# Supplementary Note: Side-Chain Substitutions in a Nanobody Facing an HPr Family Phosphocarrier Protein

The target was an HPr family phosphocarrier protein from Eubacteriales; the sequence used may be one domain of it. Proteins of this family are best known for relaying phosphoryl groups during bacterial sugar uptake.

Target sequence: MVTRRIRLETINDVKSFNTKAIHCPYELDLVSGRYKIDGKSIMGIFSLDLSQPIELHLYCEENDPVVKEFDEFAV

The binder was a nanobody of 117 residues, numbered sequentially along the chain shown.

Starting nanobody: QVQLQESGGGLVQAGGSLRLSCAASGSTSNIRAMGWYRQAPGKQRELVAVINSRIILYADSVKGRFTISRDNAKNTVYLQMDSLRPEDTAVYYCNAYERSYYSVDYWGQGTQVTVSS

Computed backbone of the complex, before any changes:
């Protein structure tokens, strides 16, 4: 499992993230405090407080090239 | 438990307008996002619009024609649909997402919208 701290600041960030997430072959979660949601779910993303950084949990190997797909959201 | 009740569907001519309502009842305190999906015959259910306390997202196919709004005092979400087209014909479903340790969403039974040419 790979973890990254990310920020989804704008509606375009949310749309771009969700598009990449739904095409990702691995499961991924977004974690904010005690809340964990399916990062492929647009409704789940909208349930989080996006004014703060959130934690991406990507269920793949650290060296998987898919990890770079999410670098644009990293903080 | 959360229960969602849609209303406002019906038959309308192309270019017309409809307003859908969805009232949420039950244990609504953890509902942080509400939205609308639609499903046309033989197609997958697709997002139409979603709203939370800060932002709104519309599907590209409805942007500029549909407006989502929420009345927090009534736990009700609305979908104003203007400039309706035959391709908007579908069953429209209300959805509410509960922010909790176990992610749970709730669905209404759906309301039919039929747009005739």
């Amino acid at each position: 499992m790979v973890t990254r701290r990310i920020r989804l600041e704008t509606i375009n960030d949310v749309k771009s993230f969700n598009t990449k997430a739904i095409h990702c072959p691995y499961e991924l979660d977004l974690v904010s405090g005690r809340y964990k949601i399916d990062g492929k779910s647009i409704m789940g993303i909208f349930s989080l407080d996006l004014s703060q950084p959130i934690e991406l949990h990507l269920y793949c190997e650290e060296n998987d090239p898919v990890v770079k797909e999410f670098d644009e959201f990293a903080v | 438990q959360v229960q969602l009740q849609e209303s406002g569907g019906g038959l309308v001519q192309a270019g017309g307008s409809l307003r859908l309502s969805c009232a949420a009842s039950g244990s609504t305190s953890n509902i942080r996002a509400m939205g609308w999906y639609r499903q046309a015959p033989g197609k997958q259910r697709e997002l139409v619009a979603v709203i939370n306390s800060r932002i709104i997202l519309y599907a590209d196919s409805v942007k500029g024609r549909f407006t989502i709004s929420r009345d927090n005092a009534k736990n009700t979400v609305y979908l104003q649909m203007d400039s309706l087209r035959p391709e908007d014909t579908a069953v429209y479903y209300c959805n509410a997402y509960e922010r909790s340790y176990y992610s749970v969403d709730y669905w209404g039974q759906g309301t039919q919208v039929t747009v005739s040419s």

All structures and outcomes below were computed by a structure prediction model, and none has been tested by experiment.

## The target site and the starting interface

The site combined helical residues of the target (Ile11, Val14, Lys15, Ile42, Met43, Gly44, Phe46 and Ser47) with a strand edge (Tyr35, Lys36 and Ile37) and nearby loop residues, including Leu48, Leu50 and Ser51. It was largely nonpolar, with Lys15 and Lys36 adding positive charge.

In the starting model, the target's Phe46 was the hub. Binder residues Ala33 (CDR1) and Val50, Asn52, Ile55 and Leu57 (CDR2) all contacted it, and Asn52 also hydrogen-bonded to its backbone. CDR3 covered the other side: Asn95 and Tyr97 met Met43, Tyr97 also reached Ile37, Gly44 and Ser47, and Arg99 lay against Tyr35 and Ser47. Ser103 hydrogen-bonded to the backbone of Lys36. Framework Tyr37 touched Met43, and Arg32 of CDR1 touched Ser47.

## CDR2 and the Phe46 hub

Trial 1 tested L57S in CDR2. The substitution was predicted to weaken binding to the target, and the starting design was kept. Leu57 had rested against the target's Ile11, Lys15, Ile42 and Phe46. With Ser57 the model no longer settled on a reliable placement, so no new contacts could be read. A likely reason is that serine, small and polar, offered little to this mostly nonpolar patch.

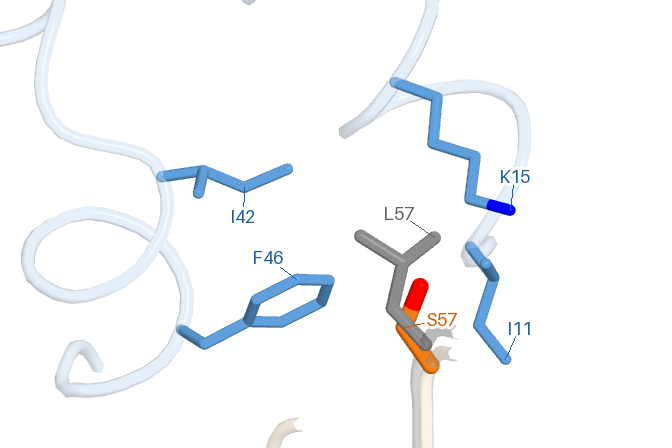
Close-up of L57S, with the old side chain in gray, the new one in orange and target residues Ile11, Lys15, Ile42 and Phe46 in blue. Here and below, any dashes link polar atoms that lie close in one sampled model; the text counts only contacts that most of the models share.

Trial 2 combined I55M and I56T, neighbors in CDR2. Applied to this binder, the pair yielded a far tighter predicted binder of the target, and both substitutions were carried forward. Ile55 had touched only Phe46, whereas Met55 touched Phe46 and Ile11. Residue 56 stayed at the margin, grazing the same two target residues before and after. The longer methionine probably helped by covering more nonpolar surface, although the two changes were not tested apart.

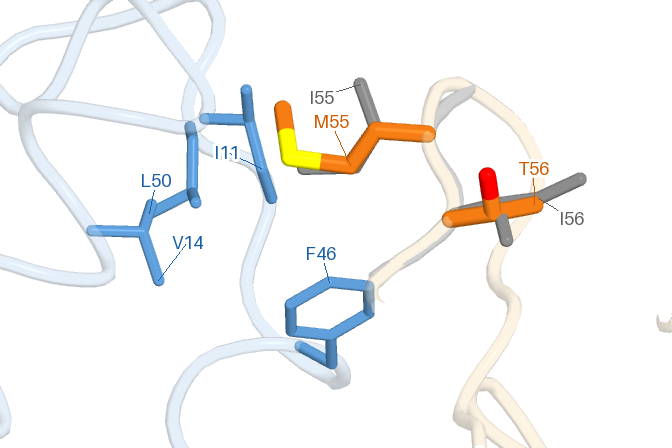
Close-up of I55M and I56T, with target residues Ile11, Val14, Phe46 and Leu50.

## CDR1 and CDR2 around Met43 and Phe46

Trial 3 combined R32G in CDR1 with V50R in CDR2. Relative to the best design so far, the pair made the predicted interaction with the target far weaker, and neither was kept. Arg32 had contacted Ser47, and Val50 had sat against Met43 and Phe46. The model gave no trustworthy arrangement for the variant. Placing a large, charged arginine where a small nonpolar valine had met two nonpolar residues may have contributed, but this trial could not separate it from the loss of Arg32.

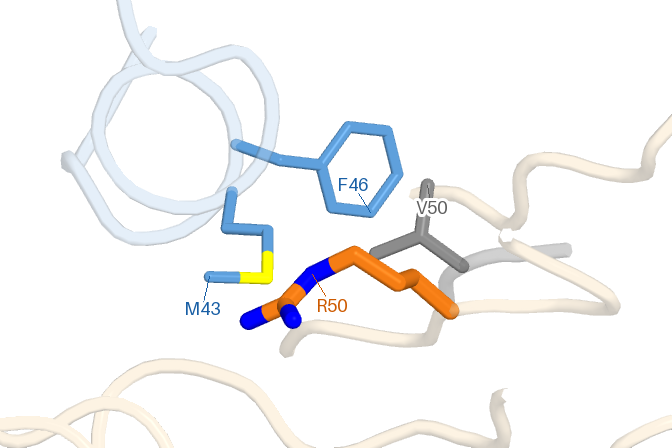
Close-up of V50R, with target residues Met43 and Phe46.

Trial 4 combined I51L and N52V in CDR2. The variant was scored, and the predicted verdict was strongly detrimental; the best design so far stood. Ile51 had made only marginal contact with Phe46. Asn52 had done more, touching the Phe46 ring and hydrogen-bonding to that residue's backbone. Valine's side chain cannot form such a bond, which is a plausible cause of the loss. The predicted pose was too uncertain to show what replaced it.

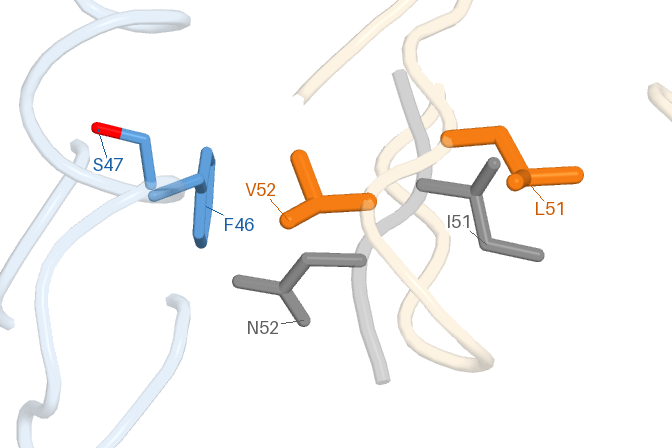
Close-up of N52V and I51L, with target residues Phe46 and Ser47.

## The CDR2 rim and the tip of CDR3

Trial 5 combined R54P and T56I in CDR2 with Y101F in CDR3. Together they were predicted to weaken binding to the target, and none was retained. Arg54 had contacted the target's Ser51, while Pro54 held no lasting contact. Residues 56 and 101 kept their faint contacts, the first with Ile11 and Phe46, the second with Arg34 and Lys36. Elsewhere, framework Leu47 gained Ile42 and Met55 gained Leu50, but Leu57 lost Ile11. The missing Arg54 contact may have mattered, though the mixed changes assign no clear blame.

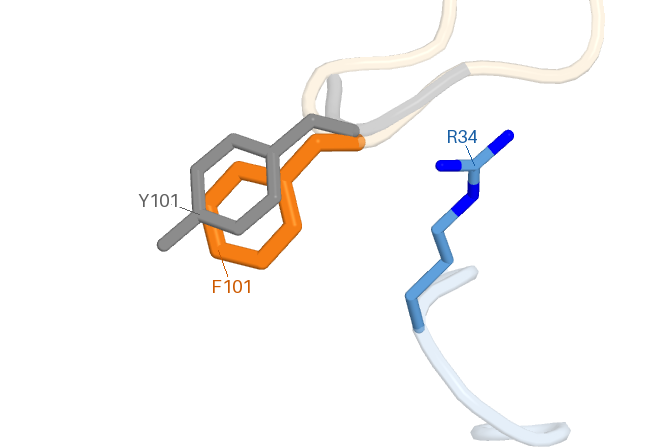
Close-up of Y101F, with target residue Arg34.

Trial 6 combined N52W and L57N in CDR2 with Y101M in CDR3. Applied to this binder, the set yielded a far looser predicted binder of the target, and the best design so far was unchanged. Before the change, Asn52 held the Phe46 backbone and ring, Leu57 covered Ile11, Lys15 and Phe46, and Tyr101 lightly touched Arg34 and Lys36. Afterward no dependable pose remained. Bulky tryptophan at 52 and polar asparagine at 57 both departed from what those positions had supplied, so either could have been responsible.

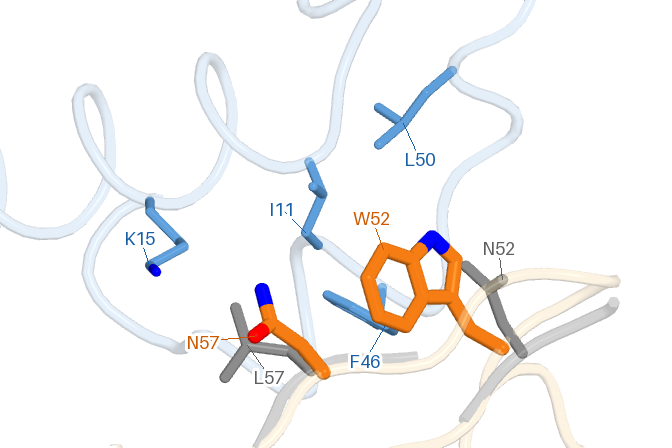
Close-up of L57N and N52W, laid onto the earlier design's pose, with target residues Ile11, Lys15, Phe46 and Leu50.

## CDR3 along Met43, Ser47 and Tyr35

Trial 7 combined Y97F and Y101G in CDR3. Relative to the best design so far, the pair made the predicted interaction neither stronger nor weaker, and it was not adopted. Phe97 reproduced every contact of Tyr97, with Ile37, Met43, Gly44 and Ser47. Gly101 still brushed Arg34, with Tyr35 in place of Lys36, and Leu47 gained Ile42. Because phenylalanine keeps the aromatic ring and drops only the hydroxyl, the preserved contacts were unsurprising.

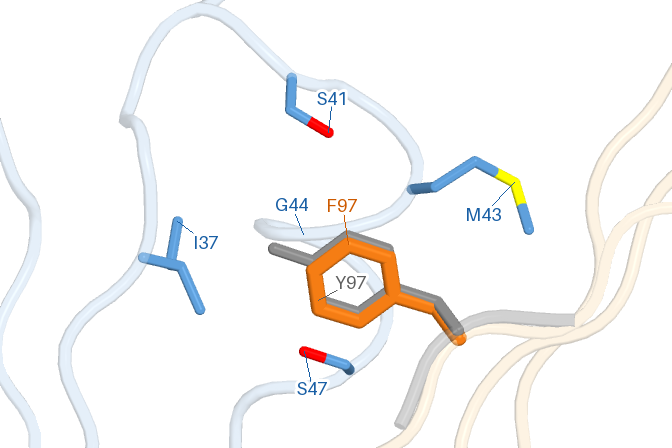
Close-up of Y97F, with target residues Ile37, Ser41, Met43, Gly44 and Ser47.

Trial 8 combined N52Y in CDR2 with Y97R in CDR3. The variant was scored, and the predicted verdict was strongly detrimental; neither substitution was kept. Asn52 had bonded to the Phe46 backbone, and Tyr97 had bridged Ile37, Met43, Gly44 and Ser47. No reliable placement followed. Arginine replaced an aromatic ring with a charged chain beside nonpolar residues, a probable handicap, but the simultaneous loss of Asn52 prevents a firm assignment.

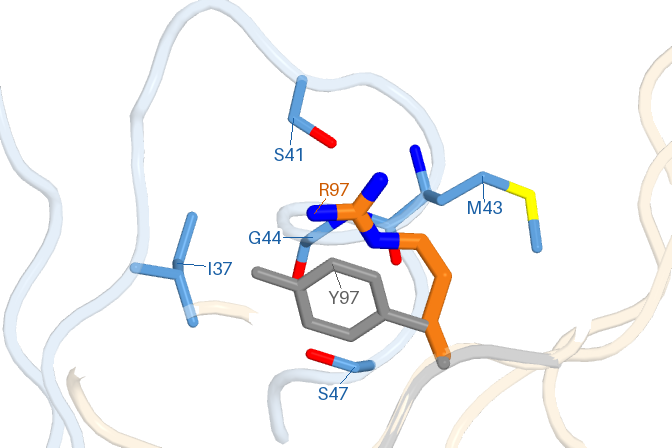
Close-up of Y97R, laid onto the earlier design's pose, with target residues Ile37, Ser41, Met43, Gly44 and Ser47.

Trial 9 tested R99K in CDR3. It was predicted to weaken binding to the target, so Arg99 stayed. Arg99 had touched both Tyr35 and Ser47; Lys99 kept Tyr35 but lost Ser47. Since the positive charge was conserved, the smaller contact area of lysine is the likelier explanation.

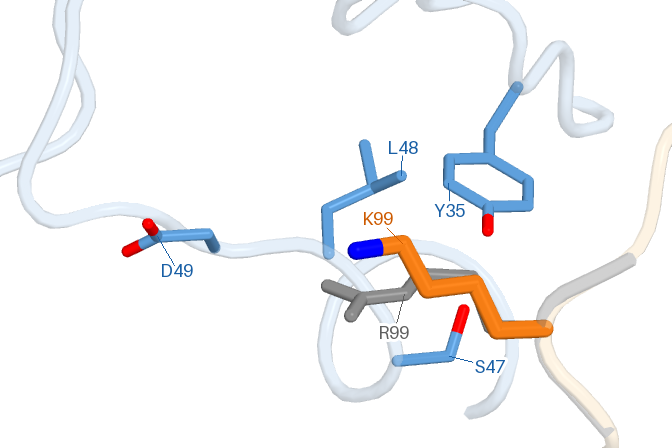
Close-up of R99K, with target residues Tyr35, Ser47, Leu48 and Asp49.

Trial 10 combined N95G and R99Y in CDR3. Applied to this binder, the pair yielded a far looser predicted binder of the target, and the best design so far remained in place. Asn95 had contacted Met43, and Arg99 had contacted Tyr35 and Ser47. The variant's pose was not predicted with confidence. Glycine has no side chain with which to replace asparagine's contact, but the effect of tyrosine at 99 could not be separated from it.

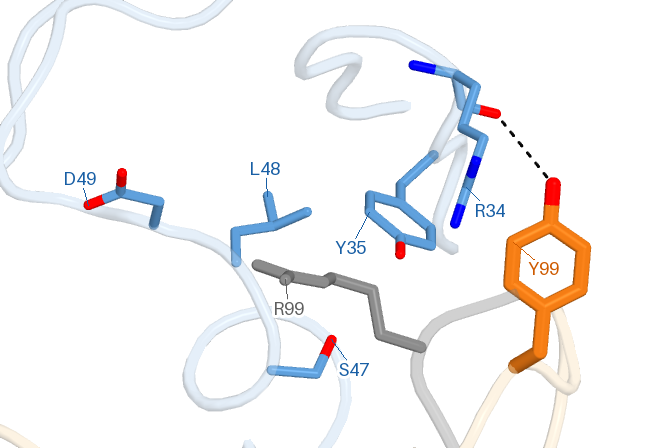
Close-up of R99Y, with target residues Arg34, Tyr35, Ser47, Leu48 and Asp49.

## CDR2 between Ile11 and Met43

Trial 11 combined V50W and L57I in CDR2. Relative to the best design so far, the pair made the predicted interaction far weaker, and it was set aside. Val50 had contacted Met43 and Phe46, and Leu57 had contacted Ile11, Lys15 and Phe46. The model could not place the new side chains dependably. Leucine to isoleucine is a modest change, so the much larger tryptophan at 50 is the more obvious suspect, though not a proven one.

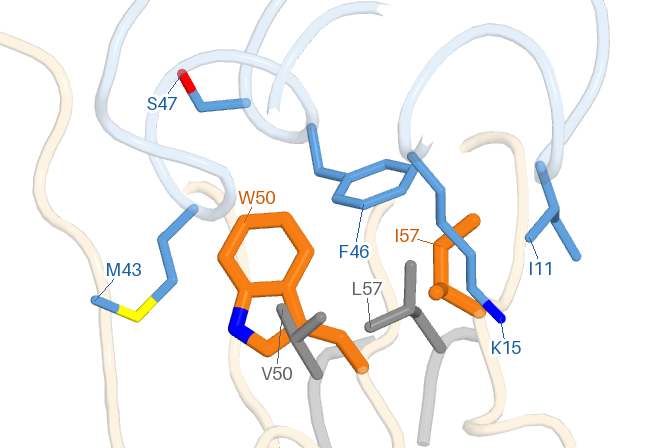
Close-up of L57I and V50W, with target residues Ile11, Lys15, Met43, Phe46 and Ser47.

Trial 12 combined N52W and L57M in CDR2. The variant was scored, and the predicted verdict was strongly detrimental; both original residues stayed. Asn52 had supplied the hydrogen bond to the Phe46 backbone, and Leu57 the contacts with Ile11, Lys15 and Phe46. No confident arrangement emerged. Methionine is still nonpolar, so the exchange of compact, polar asparagine for tryptophan may have weighed more heavily.

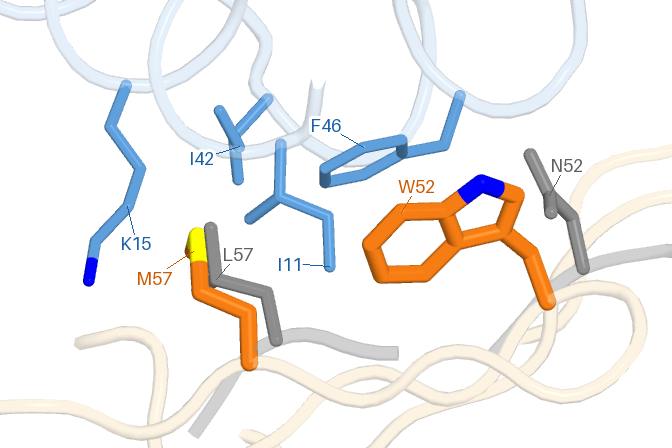
Close-up of L57M and N52W, with target residues Ile11, Lys15, Ile42 and Phe46.

Trial 13 tested V50M in CDR2. It was predicted to weaken binding to the target by a large margin, and Val50 was retained. Met50 kept the contacts with Met43 and Phe46 and even added Ile42, so the contacts do not explain the loss. Methionine's greater length may have been hard to accommodate at this position.

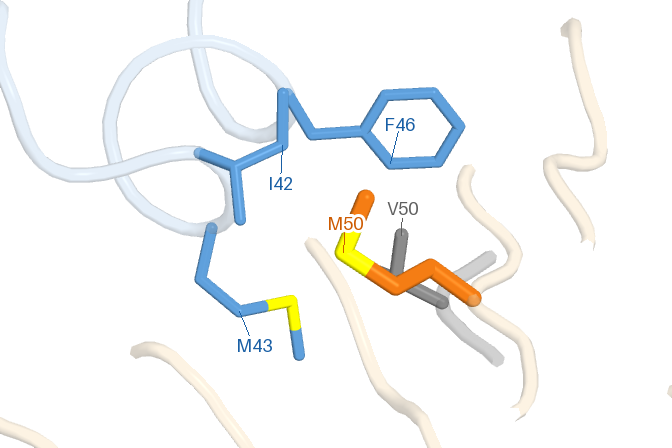
Close-up of V50M, with target residues Ile42, Met43 and Phe46.

## CDR3 along the Tyr35 to Leu48 edge

Trial 14 combined R99N and S103A in CDR3. Applied to this binder, the pair yielded a predicted binder equivalent to the best design so far, and it was not carried forward. Asn99 kept Tyr35 and Ser47 and added a hydrogen bond to the Ser47 backbone. Residue 103 remained peripheral: serine had grazed Lys36, Ile37 and Asp38, and alanine grazed the first two. Leu47 also gained Ile42. Keeping both main contacts at 99 probably helped the variant hold level.

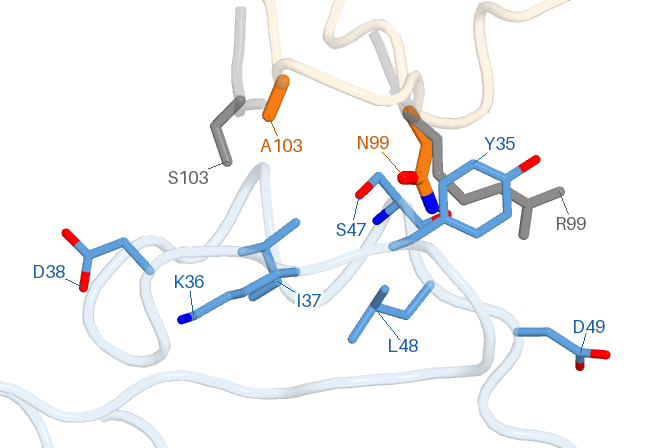
Close-up of R99N and S103A, with target residues Tyr35, Lys36, Ile37, Asp38, Ser47, Leu48 and Asp49.

Trial 15 tested R99L in CDR3. Relative to the best design so far, it made the predicted interaction with the target stronger, and Leu99 was carried forward beside Met55 and Thr56. Leu99 retained the contacts with Tyr35 and Ser47 and added Leu48. The extra nonpolar contact, leucine against leucine, is a reasonable explanation.

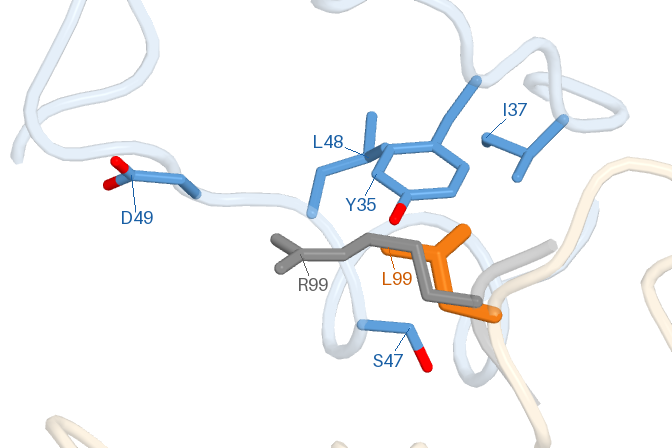
Close-up of R99L, with target residues Tyr35, Ile37, Ser47, Leu48 and Asp49.

Trial 16 tested S100G in CDR3. The variant was scored, and the predicted verdict was inconsequential; Ser100 stayed. Serine had only grazed Tyr35, and Gly100 grazed Tyr35 and Lys36. With so little side-chain contact at stake, a neutral result was plausible.

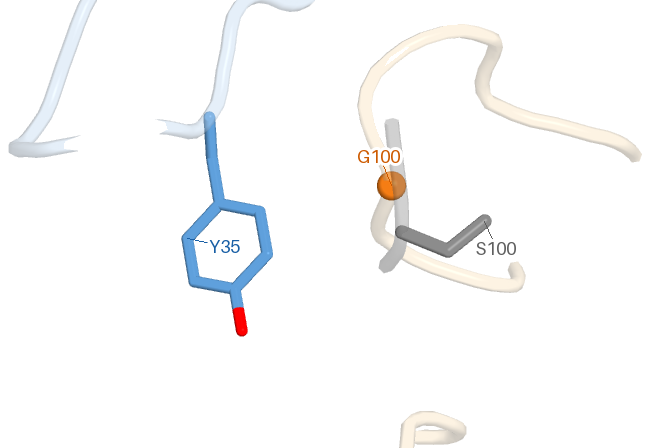
Close-up of S100G, with target residue Tyr35.

## CDR1 and CDR2 near Met43 and Ser47

Trial 17 tested M34T in CDR1. It was predicted to leave binding to the target unchanged, and Met34 was kept. Both methionine and threonine touched Met43 only lightly, which suggests that this position contributed little directly.

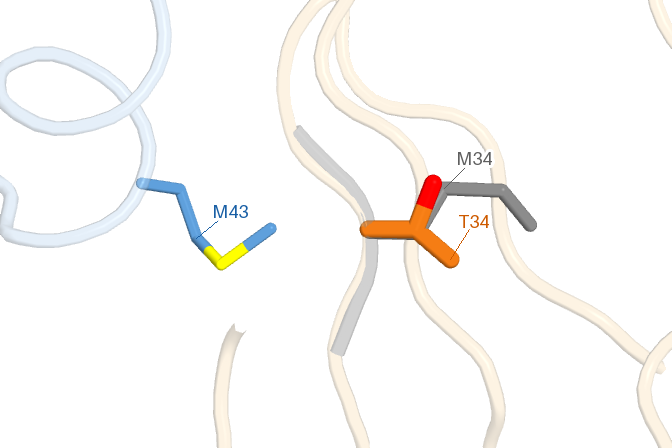
Close-up of M34T, with target residue Met43.

Trial 18 combined R32S in CDR1 with V50A in CDR2. Applied to this binder, the pair yielded a predicted binder equivalent to the best design so far, which was left as it was. Ser32 replaced Arg32's contact with a hydrogen bond to Ser47, and Ala50 preserved Met43 and Phe46. Leu57 gained Ile42, and the backbone of Tyr58 hydrogen-bonded to Lys15. Alanine is small and nonpolar like valine, which may be why position 50 accepted it.

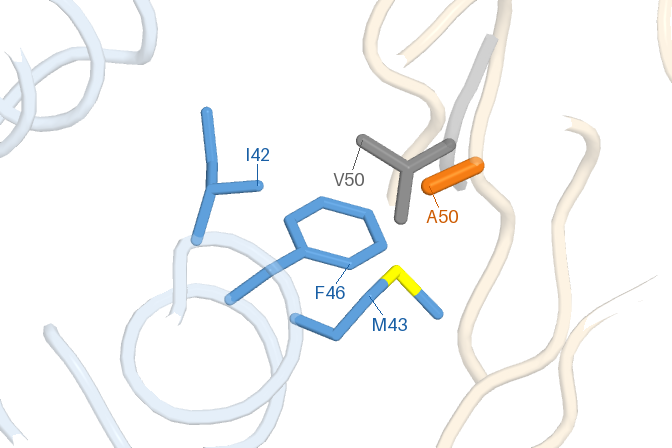
Close-up of V50A, with target residues Ile42, Met43 and Phe46.

## CDR3 across Ile37, Met43 and Tyr35

Trial 19 combined Y97F, S100G and Y102V in CDR3. Relative to the best design so far, the set made the predicted interaction with the target stronger, and all three were carried forward. Phe97 kept Tyr97's contacts with Ile37, Met43, Gly44 and Ser47; Gly100 still grazed Tyr35; and residue 102 had no stable target contact before or after. The contacts therefore do not account for the gain. S100G alone had been neutral, but the shares of Y97F and Y102V remained unresolved.

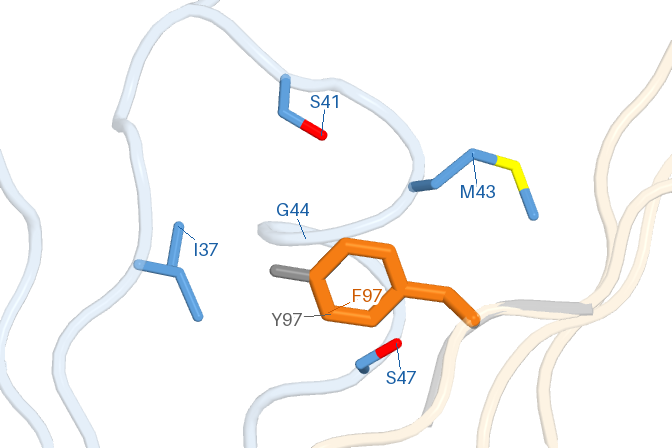
Close-up of Y97F, with target residues Ile37, Ser41, Met43, Gly44 and Ser47.

## The final complex

The overall best design was the product of trial 19. It differed from the start by I55M, I56T, Y97F, R99L, S100G and Y102V, and its predicted binding was far stronger.

Final nanobody: QVQLQESGGGLVQAGGSLRLSCAASGSTSNIRAMGWYRQAPGKQRELVAVINSRMTLYADSVKGRFTISRDNAKNTVYLQMDSLRPEDTAVYYCNAFELGYVSVDYWGQGTQVTVSS

In its confidently modelled interface, Met55 contacted Ile11, Val14 and Phe46, and Leu99 contacted Tyr35, Ser47 and Leu48. Framework Leu47 met Ile42. Framework Asp60 formed a salt bridge with the target's Lys15, although the binder's Lys63 placed a like charge nearby.

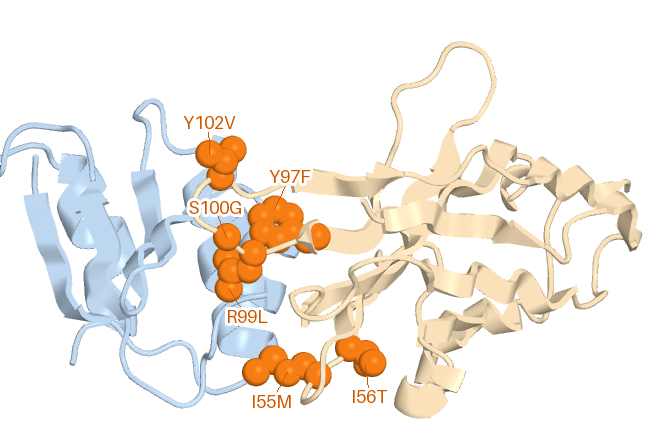
The whole final complex, with the target in pale blue, the binder in pale orange and the side chains that differ from the start as orange spheres.

## What this target wants from a binder

The predictions favored a nonpolar CDR2 surface around the target's Phe46, with one precise polar contact. Position 50 suited small nonpolar residues: valine and alanine served, while methionine alone was strongly unfavorable, and arginine and tryptophan failed in combinations. Asparagine at 52 appeared valuable for its hydrogen bond to the Phe46 backbone. Valine, tyrosine and tryptophan there all accompanied large losses, though never as single changes. Methionine at 55 came with a large gain, shared with I56T. Leucine was the best residue tried at 57; serine alone was worse, and asparagine, isoleucine and methionine were tested only alongside other changes.

In CDR3, position 97 favored an aromatic ring against Ile37, Met43, Gly44 and Ser47, and arginine there belonged to a failed pair. Position 99 favored leucine, which reached Tyr35, Ser47 and Leu48; lysine was worse, and asparagine held level alongside S103A. Asn95 is best kept for its Met43 contact, although its only replacement was tested together with R99Y.

Positions 34 and 100 tolerated the single changes tried, and 32, 101 and 103 each tolerated change in at least one pair. What the predictions advise against is bulk at 50, loss of Asn52, a polar residue at 57 and, more tentatively, added positive charge at 50 or 97.